# Editing a nanobody against a CYTH domain-containing protein

The target is a CYTH domain-containing protein.

Target sequence, possibly a single domain of the protein: MTELSSDTAQQTLLQLYCREQTDQPLISRANLDIELYDSEAFLAWRETKRDFVIRDIESRVWVKSCPAGYITEVHFKADGTLTEYRLFDRFKTVGRWQLKDGLLHAEITKGDNRYEFAVVARADLNIHSAVEYKNGELHSYLKLVQAER

Starting nanobody, numbered sequentially along the chain: QVQLQESGGGLVQAGGSLRLSCAASGRTDSIYIMGWFRKAPGKEREFVAAIFWGDDSTYYADSVKGRFAFSRDNAKNTVYLQMNSLKPEDTAVYYCVAILFERTASGRYKLYLYWGQGTQVTVSS

Here is the predicted structure of the unmutated complex.
């Protein structure tokens, strides 16, 4: 029994594994092959990842990017809020974050749209990846880079 | 204080190929991301591709994925954009950009962007 109440974390890891191994679009939760979770290849890939702890996240400058070319400067604050600045025009958006099951979960509201993403930490570099949903629909694969303290 | 110099642009027929180069000089050890953006007349600046300095992983805009390949040479200071199967809609000025984290006088890190001056790519039908 490897499954707990956090099916979302398992699904996020599988989505990232498949995307990073093949450079194909993210696979929806419904189309994931859950048996991959026990595969030797997945376990080797998972060893390249780690859990976030709070000190990894707070009081750091982050860059978030997606294939569509949105590049933003992100600040995750100790009070559970975040601010995000689009790099070219400094357009500001705000949101909230929490650490859950070793993943950094964030949500950003912009107008009528709600964006949610879950970030998985890379063990050896400050280049992390995420799955993003827009209004509940699978939206983007993200890369996030963080500055050292 | 990074300086970027693009080259490799030109005129090419649809279906052809070009290879853009971007040579970086100055304080290049602080670069985290290199990217290519393009600007066509009457359009907003458009993301093309990015390469992450730590692991050389790459992103591509959907409009160029499968046709363009972004790479970095072993010298670490020059990146390339191989553009294949070019279409008239790829016509634009292509800009190299470097994204760096640097400490400010206050001791906090801040993002800096450095842009090249651009190189023209024209694809005729």
């Amino acid at each position: 029994m490897t499954e707990l109440s956090s099916d979302t974390a398992q699904q996020t890891l599988l989505q990232l594994y498949c995307r990073e191994q093949t450079d194909q679009p993210l696979i929806s939760r419904a189309n994931l092959d859950i048996e991959l979770y026990d595969s030797e290849a997945f376990l080797a890939w998972r060893e390249t990842k780690r859990d976030f702890v709070i000190r990894d996240i707070e009081s750091r400058v982050w860059v978030k990017s997606c294939p569509a070319g949105y590049i933003t400067e992100v600040h995750f604050k100790a009070d559970g809020t975040l601010t995000e600045y689009r790099l070219f025009d400094r357009f500001k958006t705000v949101g909230r974050w929490q650490l859950k099951d070793g993943l950094l979960h964030a949500e950003i509201t912009k107008g009528d749209n709600r964006y949610e993403f879950a970030v998985v930490a890379r063990a050896d570099l400050n280049i992390h990846s995420a799955v993003e949903y827009k209004n509940g629909e699978l939206h983007s694969y993200l890369k996030l880079v963080q500055a050292e303290r | 204080q990074v300086q970027l110099q693009e080259s490799g642009g030109g005129l090419v027929q649809a279906g052809g190929s070009l290879r853009l180069s971007c040579a970086a000089s100055g304080r290049t050890d602080s670069i985290y991301i290199m990217g290519w953006f393009r600007k066509a007349p009457g359009k907003e600046r458009e993301f093309v591709a990015a390469i992450f300095w730590g692991d050389d992983s790459t992103y591509y805009a959907d409009s160029v994925k499968g046709r363009f390949a972004f790479s970095r040479d072993n010298a670490k200071n020059t990146v390339y954009l191989q553009m294949n199967s070019l279409k008239p809609e790829d016509t634009a000025v292509y800009y190299c950009v470097a994204i760096l984290f640097e400490r400010t006088a206050s001791g906090r890190y801040k993002l800096y962007l450095y842009w090249g001056q651009g190189t023209q790519v024209t694809v005729s039908s």

Every structure and every effect on binding described here is predicted by computer, not measured.

## Step 1: R103Y

R103Y, in the nanobody's CDR3, leaves predicted affinity about the same. The arginine only grazes target R149, and the tyrosine makes no lasting contact with the target. Elsewhere, nanobody I33 comes to rest against target V63, with no evident benefit. Position 103 appears to contribute little with either side chain, and the starting design remains the current lead.

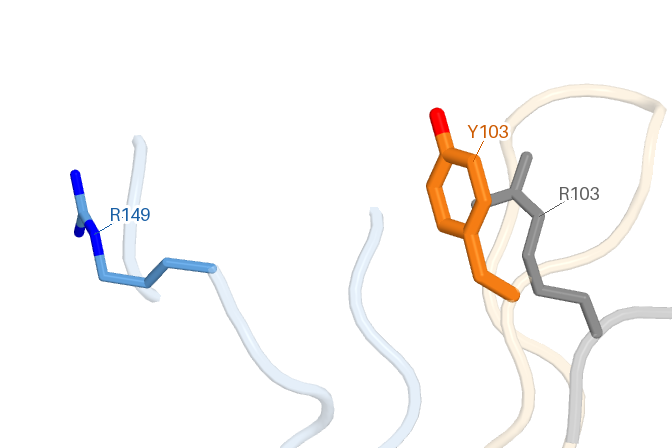
R103Y beside target R149, with the old side chain in gray, the new one in orange and target residues in blue. Only one of the repeated predictions is pictured each time, with dashes for its possible hydrogen bonds; only those that persist from model to model count as bonds in the text.

## Step 2: S57Q

With S57Q in CDR2, the nanobody is predicted to bind more weakly. The serine forms a hydrogen bond with target K143, whereas the glutamine finds no stable partner. Nanobody Y59 also loses contact with target C66, and nanobody L111 with target E73. Both serine and glutamine can form hydrogen bonds, so the likely problem is reach: the longer side chain seems unable to place its polar end where the short hydroxyl sits. The serine stays.

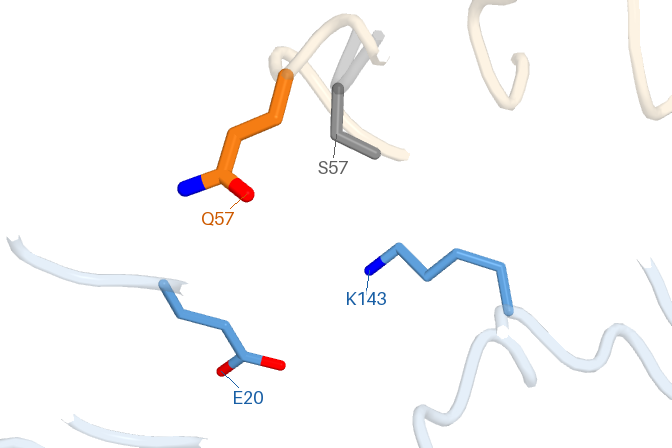
S57Q shown with target E20 and K143.

## Step 3: F101L

F101L, in CDR3, comes out behind in the prediction. The phenylalanine lies against a largely nonpolar patch formed by target V61, W62, V63, V145, Q146 and A147. With leucine, the complex cannot be modelled reliably, so its contacts are unknown. Leucine is also hydrophobic, but it may lack the broad, flat face needed to cover this patch. The edit is dropped.

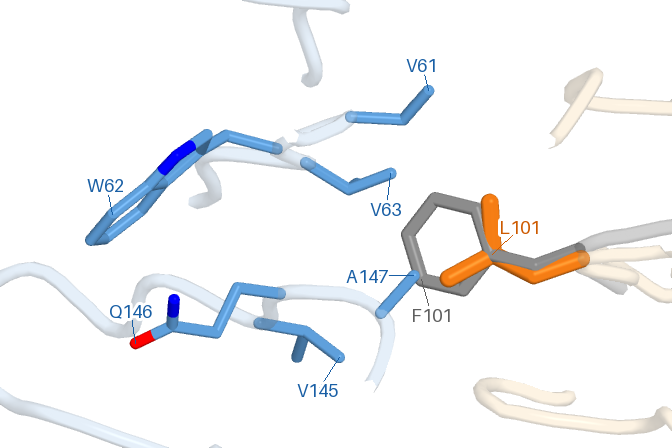
F101L among target V61, W62, V63, V145, Q146 and A147.

## Step 4: L111V

The CDR3 edit L111V brings a predicted gain. Valine touches the same target residues as leucine, namely V63, E73 and L87, so the contacts alone do not explain the difference. One possibility is that the shorter, less flexible side chain fits the space more easily while keeping its nonpolar character. The design carrying L111V becomes the current lead.

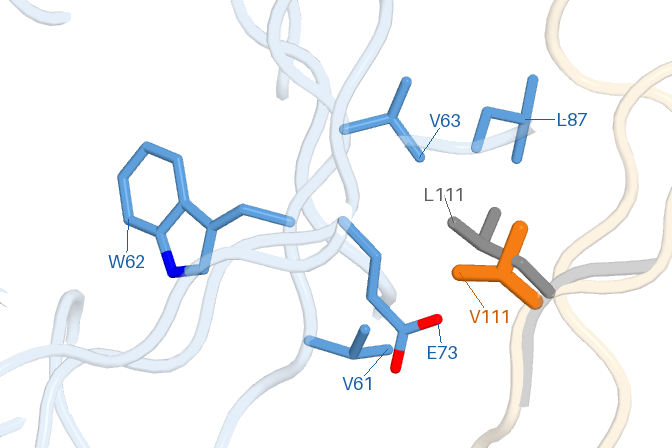
L111V with nearby target residues, including V63, E73 and L87.

## Step 5: V111E

V111E makes predicted affinity far lower. The valine sits against target V63, E73 and L87, while the glutamate variant yields no trustworthy model of the complex. Any explanation therefore rests on the valine's surroundings. A carboxylate here would probably have to shed water beside two hydrophobic side chains and would also face the negative charge of target E73. The current lead keeps its valine.

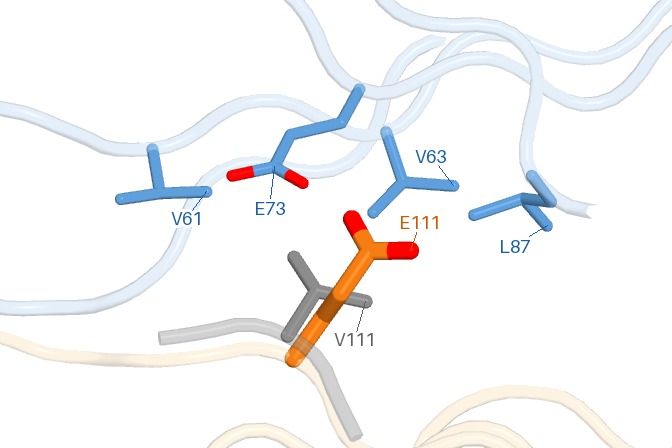
V111E alongside target V61, V63, E73 and L87.

## Step 6: D55L

D55L, in CDR2, produces a large predicted loss. The aspartate touches target R122 and L125 and forms a salt bridge with R122. Leucine keeps both neighbors and adds target I127, but it has no charge to pair with the arginine. The added nonpolar contact seems a poor exchange for the salt bridge, a reminder that touching more of a target need not help. The aspartate is retained.

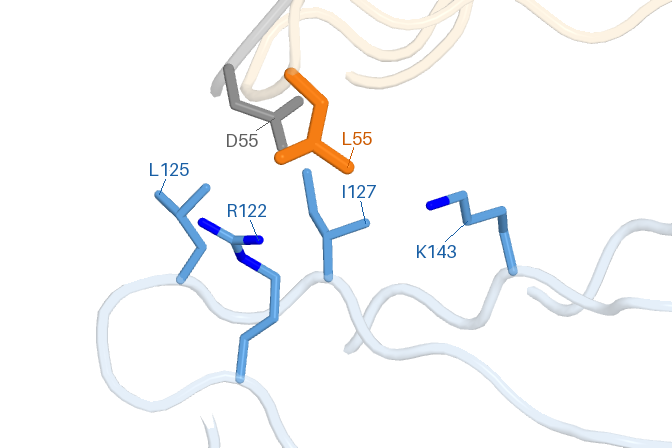
D55L near target R122, L125, I127 and K143.

## Step 7: F101W

The nanobody carrying F101W is predicted to bind more weakly than the current lead. Tryptophan meets the same target residues as phenylalanine: V61, W62, V63, V145, Q146 and A147. The contacts thus give no direct reason for the loss. Taken with the leucine result, it suggests a site sensitive to shape, where a larger ring system may fit less comfortably. Phenylalanine stays.

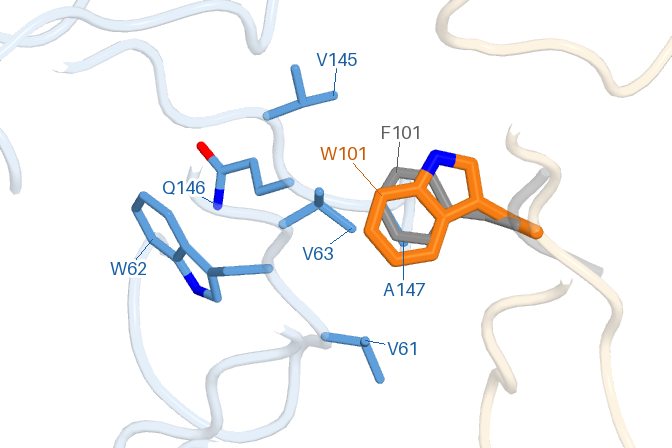
F101W against target V61, W62, V63, V145, Q146 and A147.

## Step 8: Y109L

For Y109L, in CDR3, predicted affinity is lower. The tyrosine rests against target A147 and E148, near the end of the target chain, whereas leucine contacts target V61 instead. Nanobody K65 also ceases to lie close to the like-charged target R19, which in itself should be harmless or helpful. Leucine's new position may sit awkwardly with the rest of the loop, but the contacts do not establish a cause. The edit is not kept.

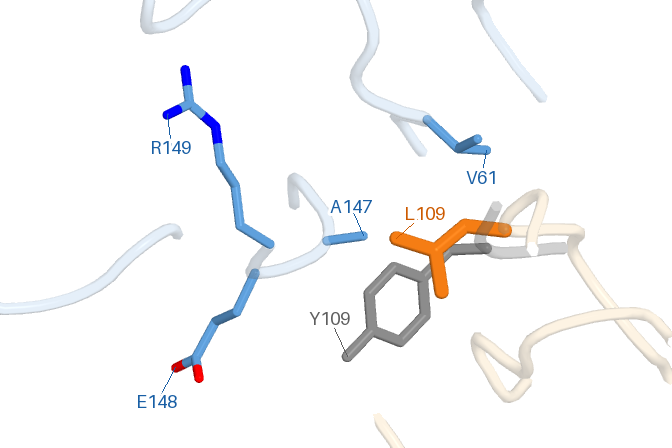
Y109L with target V61, A147, E148 and R149.

## Step 9: Y59P

Y59P, in CDR2, results in a predicted loss. In the current lead, the tyrosine lies along target S65, C66, P67 and Y141 and forms a hydrogen bond with the backbone of Y141. Proline only brushes S65 and C66.

The effects spread through the loop. Nanobody S57 loses its hydrogen bond to target K143, and nanobody D55 no longer lies snugly against target R122. Nanobody F52 gains a contact with target S65, and the like charges of nanobody K65 and target R19 separate, but neither shift makes up the deficit. Proline removes the aromatic ring and hydroxyl while also constraining the backbone, and all of these may contribute. The tyrosine remains.

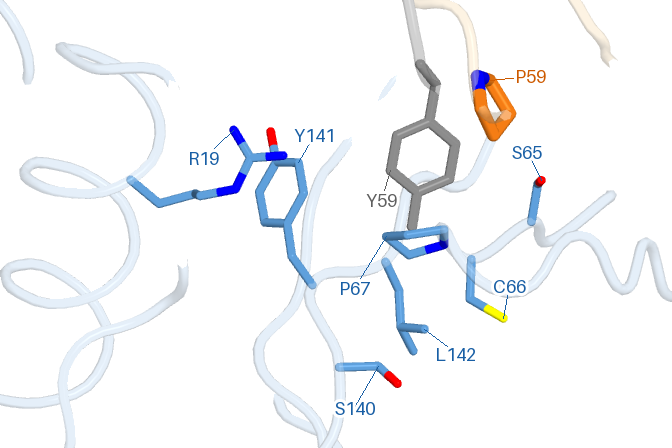
Y59P and surrounding target residues, including S65, C66, P67 and Y141.

## Step 10: T58Q

T58Q, also in CDR2, falls behind the current lead in the prediction. Neither threonine nor glutamine holds a contact with the target, so the interface offers no explanation. Threonine favors an extended backbone and might help position its neighbors, nanobody S57 and Y59, though that is conjecture. The edit is set aside.

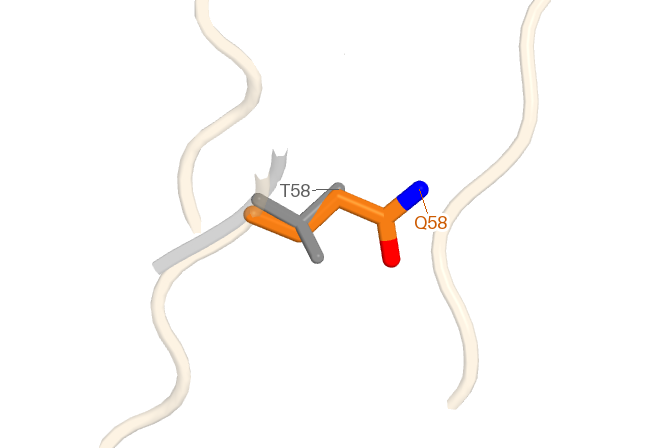
T58Q, with no target residue near enough to be drawn.

## Step 11: Y32V

With Y32V in CDR1, the nanobody is predicted to bind more tightly. Both side chains contact target V145. Elsewhere, nanobody D55 lies less closely against target R122, although their salt bridge persists. No new contact accounts for the gain. A compact hydrophobic side chain may simply be enough to meet V145, without a bulky ring and hydroxyl to accommodate. The current lead now carries Y32V/L111V.

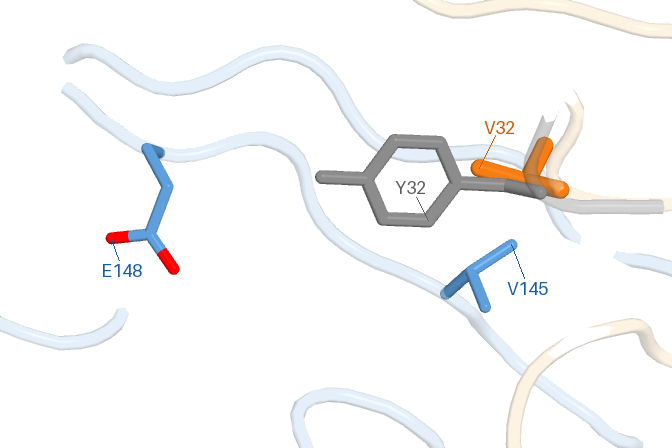
Y32V next to target V145 and E148.

## Step 12: W53L

W53L makes no clear difference to predicted affinity. Although this CDR2 position is adjacent to nanobody F52, which is part of the interface, neither tryptophan nor leucine engages the target consistently. The large ring seems dispensable for binding in the model, but replacing it offers no advantage, so the current lead is unchanged.

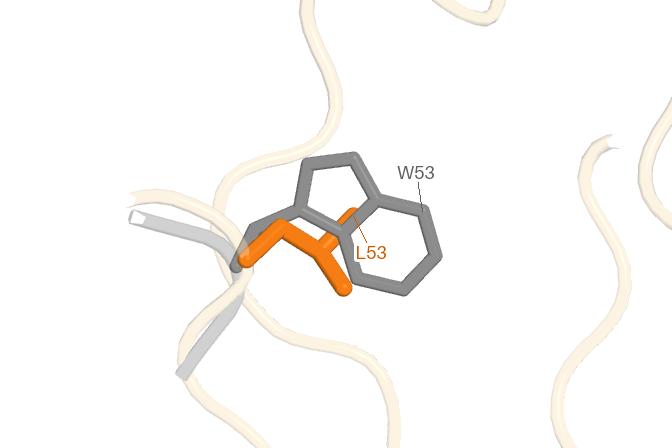
W53L, which has no target residue within drawing range.

## Step 13: Y109F

Y109F comes out level with the current lead in the prediction. Phenylalanine preserves the tyrosine's contacts with target A147 and E148. Since the two side chains differ only by a hydroxyl group, that group appears to add little here. The tyrosine stays in place.

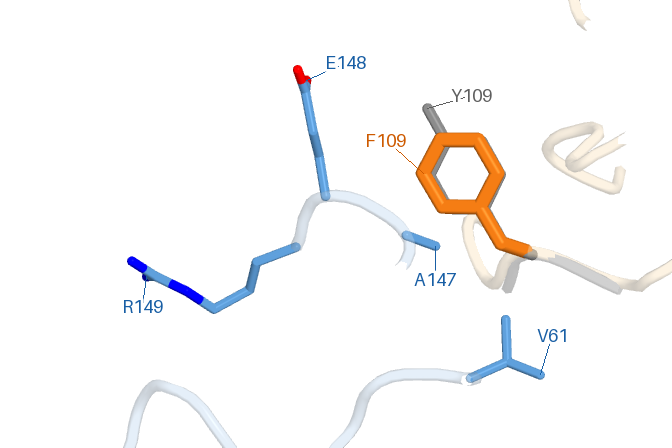
Y109F beside target V61, A147, E148 and R149.

## Step 14: D55W

D55W lowers predicted affinity. In the current lead, the aspartate forms salt bridges with target R122 and K143 and touches target I127. Tryptophan contacts target L125 and I127 but gives up the charge pairing, and nanobody Y59 loses its contact with target K143 as well.

The loss is less severe than with leucine, though the two are compared with different leads. Both results suggest that the positive charges of this site matter more than the hydrophobic surface beside them. The aspartate is kept.

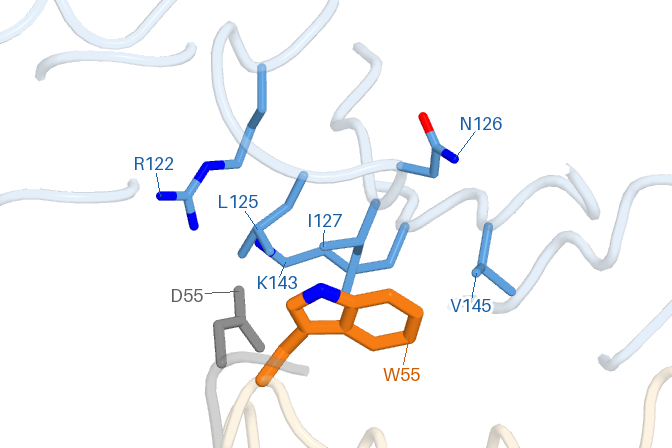
D55W among target residues that include R122, L125, I127 and K143.

## Step 15: S106G

Predicted affinity is essentially unchanged by S106G in CDR3. Neither serine nor glycine makes a persistent contact with the target. Nanobody V111 picks up a contact with target V61, perhaps because glycine lets the loop settle a little differently, but no predicted gain follows. The edit is not carried forward.

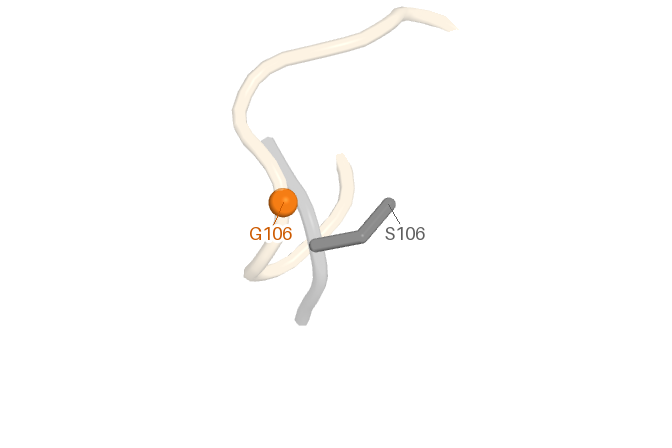
S106G, too far from the target for any of its residues to be drawn.

## Step 16: F101V

F101V leaves the nanobody behind in the prediction. Where phenylalanine spans target V61, W62, V63, V145, Q146 and A147, valine makes only glancing contact with V63 and A147. Nanobody Y109 gains a contact with target V61, but this does not compensate. Valine is probably too short to cover the patch. With leucine and tryptophan also giving predicted losses, the size and shape of phenylalanine seem to matter beyond its hydrophobicity, and it stays.

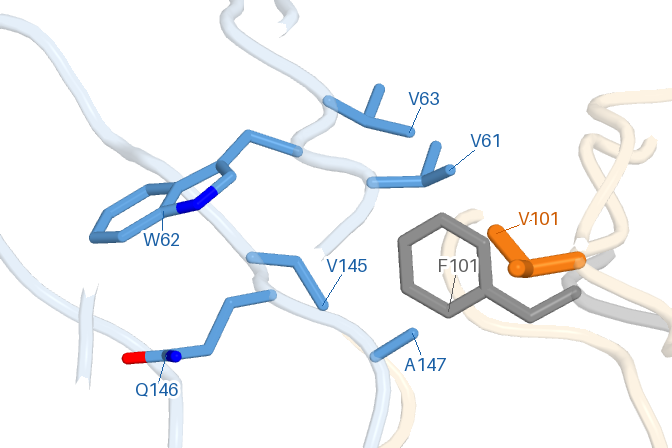
F101V facing target V61, W62, V63, V145, Q146 and A147.

## Step 17: Y109G

With Y109G, the nanobody is predicted to bind about as tightly as before. The tyrosine's contacts with target A147 and E148 disappear, and glycine only skims target V61 and H75. Meanwhile, nanobody R108 forms a hydrogen bond to the backbone of target E58 and a backbone-to-backbone hydrogen bond with target V61.

Glycine's flexibility may allow a rearrangement that offsets the missing ring, an option leucine apparently lacks. An aromatic side chain is therefore not essential here in the model. With no predicted gain, the current lead keeps its tyrosine.

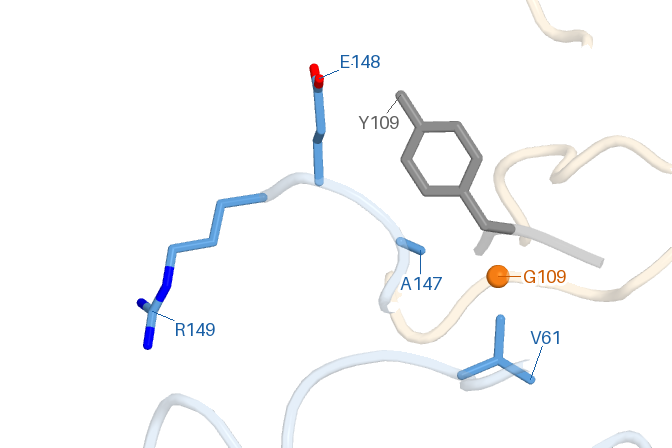
Y109G in the vicinity of target V61, A147, E148 and R149.

## Step 18: F52H

F52H, in CDR2, comes out ahead in the prediction. The phenylalanine contacts target I127, K143 and V145. Histidine keeps the contact with K143, gives up the other two and forms a hydrogen bond with target S65. Nanobody Y59 also gains a hydrogen bond, to the backbone of the same serine.

Histidine retains a flat ring while adding nitrogen atoms that can donate or accept hydrogen bonds. The new polar contacts around target S65 plausibly outweigh the lost hydrophobic ones. The edit joins the current lead.

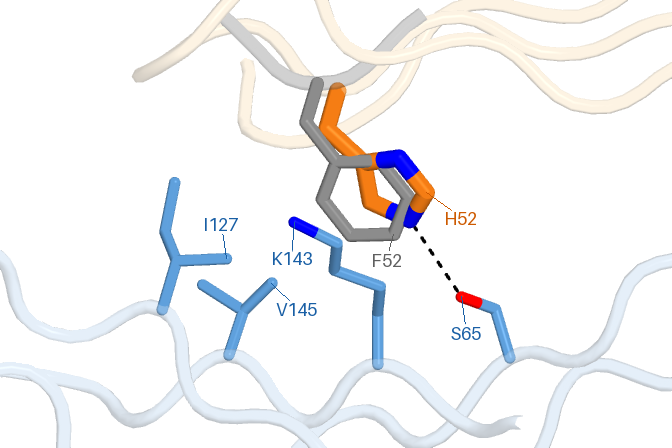
F52H with target S65, I127, K143 and V145.

## The resulting design

The best design carries Y32V/F52H/L111V. It comes out far ahead of the starting nanobody in the prediction, and its interface is modelled with confidence.

Final sequence: QVQLQESGGGLVQAGGSLRLSCAASGRTDSIVIMGWFRKAPGKEREFVAAIHWGDDSTYYADSVKGRFAFSRDNAKNTVYLQMNSLKPEDTAVYYCVAILFERTASGRYKVYLYWGQGTQVTVSS

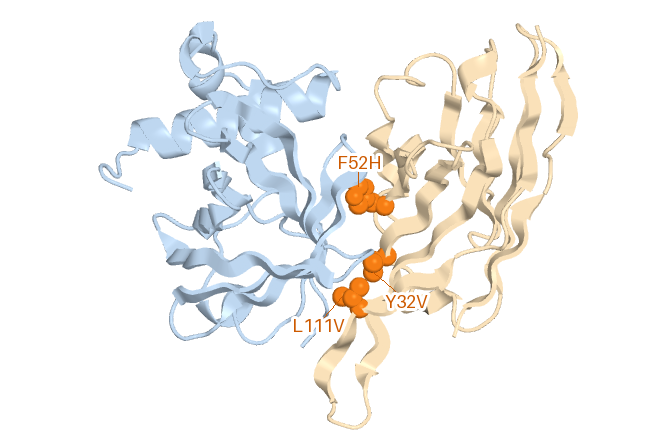
The whole final complex, with the target in pale blue, the nanobody in pale orange and the side chains that differ from the start as orange spheres.

## What this target wants from a binder

The predictions favor closely fitted hydrophobic side chains against the target's strands. Nanobody F101 covers the patch around target V61, V63, V145 and A147, and the smaller and larger replacements tried all bring predicted losses. Valine is preferred to leucine at nanobody position 111, facing target V63, E73 and L87, and to tyrosine at position 32, facing target V145.

In CDR2, the predictions favor specific polar partners. Nanobody D55 supplies a negative charge for target R122 and K143, and the short hydroxyl of nanobody S57 reaches K143. Nanobody H52 forms a hydrogen bond with target S65, while nanobody Y59 lies along target S65, C66, P67, Y141 and K143 and bonds to the backbone of S65 and K143.

Further nanobody residues complete the modelled interface, though their preferences are untested. I99 meets target I71 and L87, and L113 meets target L87 and F88. From the framework, F37, R45 and W115 gather around target F88, and F47 rests on target A68 and G69. Nanobody positions 53, 103 and 106 tolerate the edits tried, and position 109 accepts tyrosine, phenylalanine or glycine.

The predictions argue most strongly against glutamate at nanobody position 111 and against trading the charge at 55 for a hydrophobic side chain, especially leucine. They also disfavor proline at 59, glutamine at 57 or 58, leucine at 109, and leucine, valine or tryptophan in place of F101.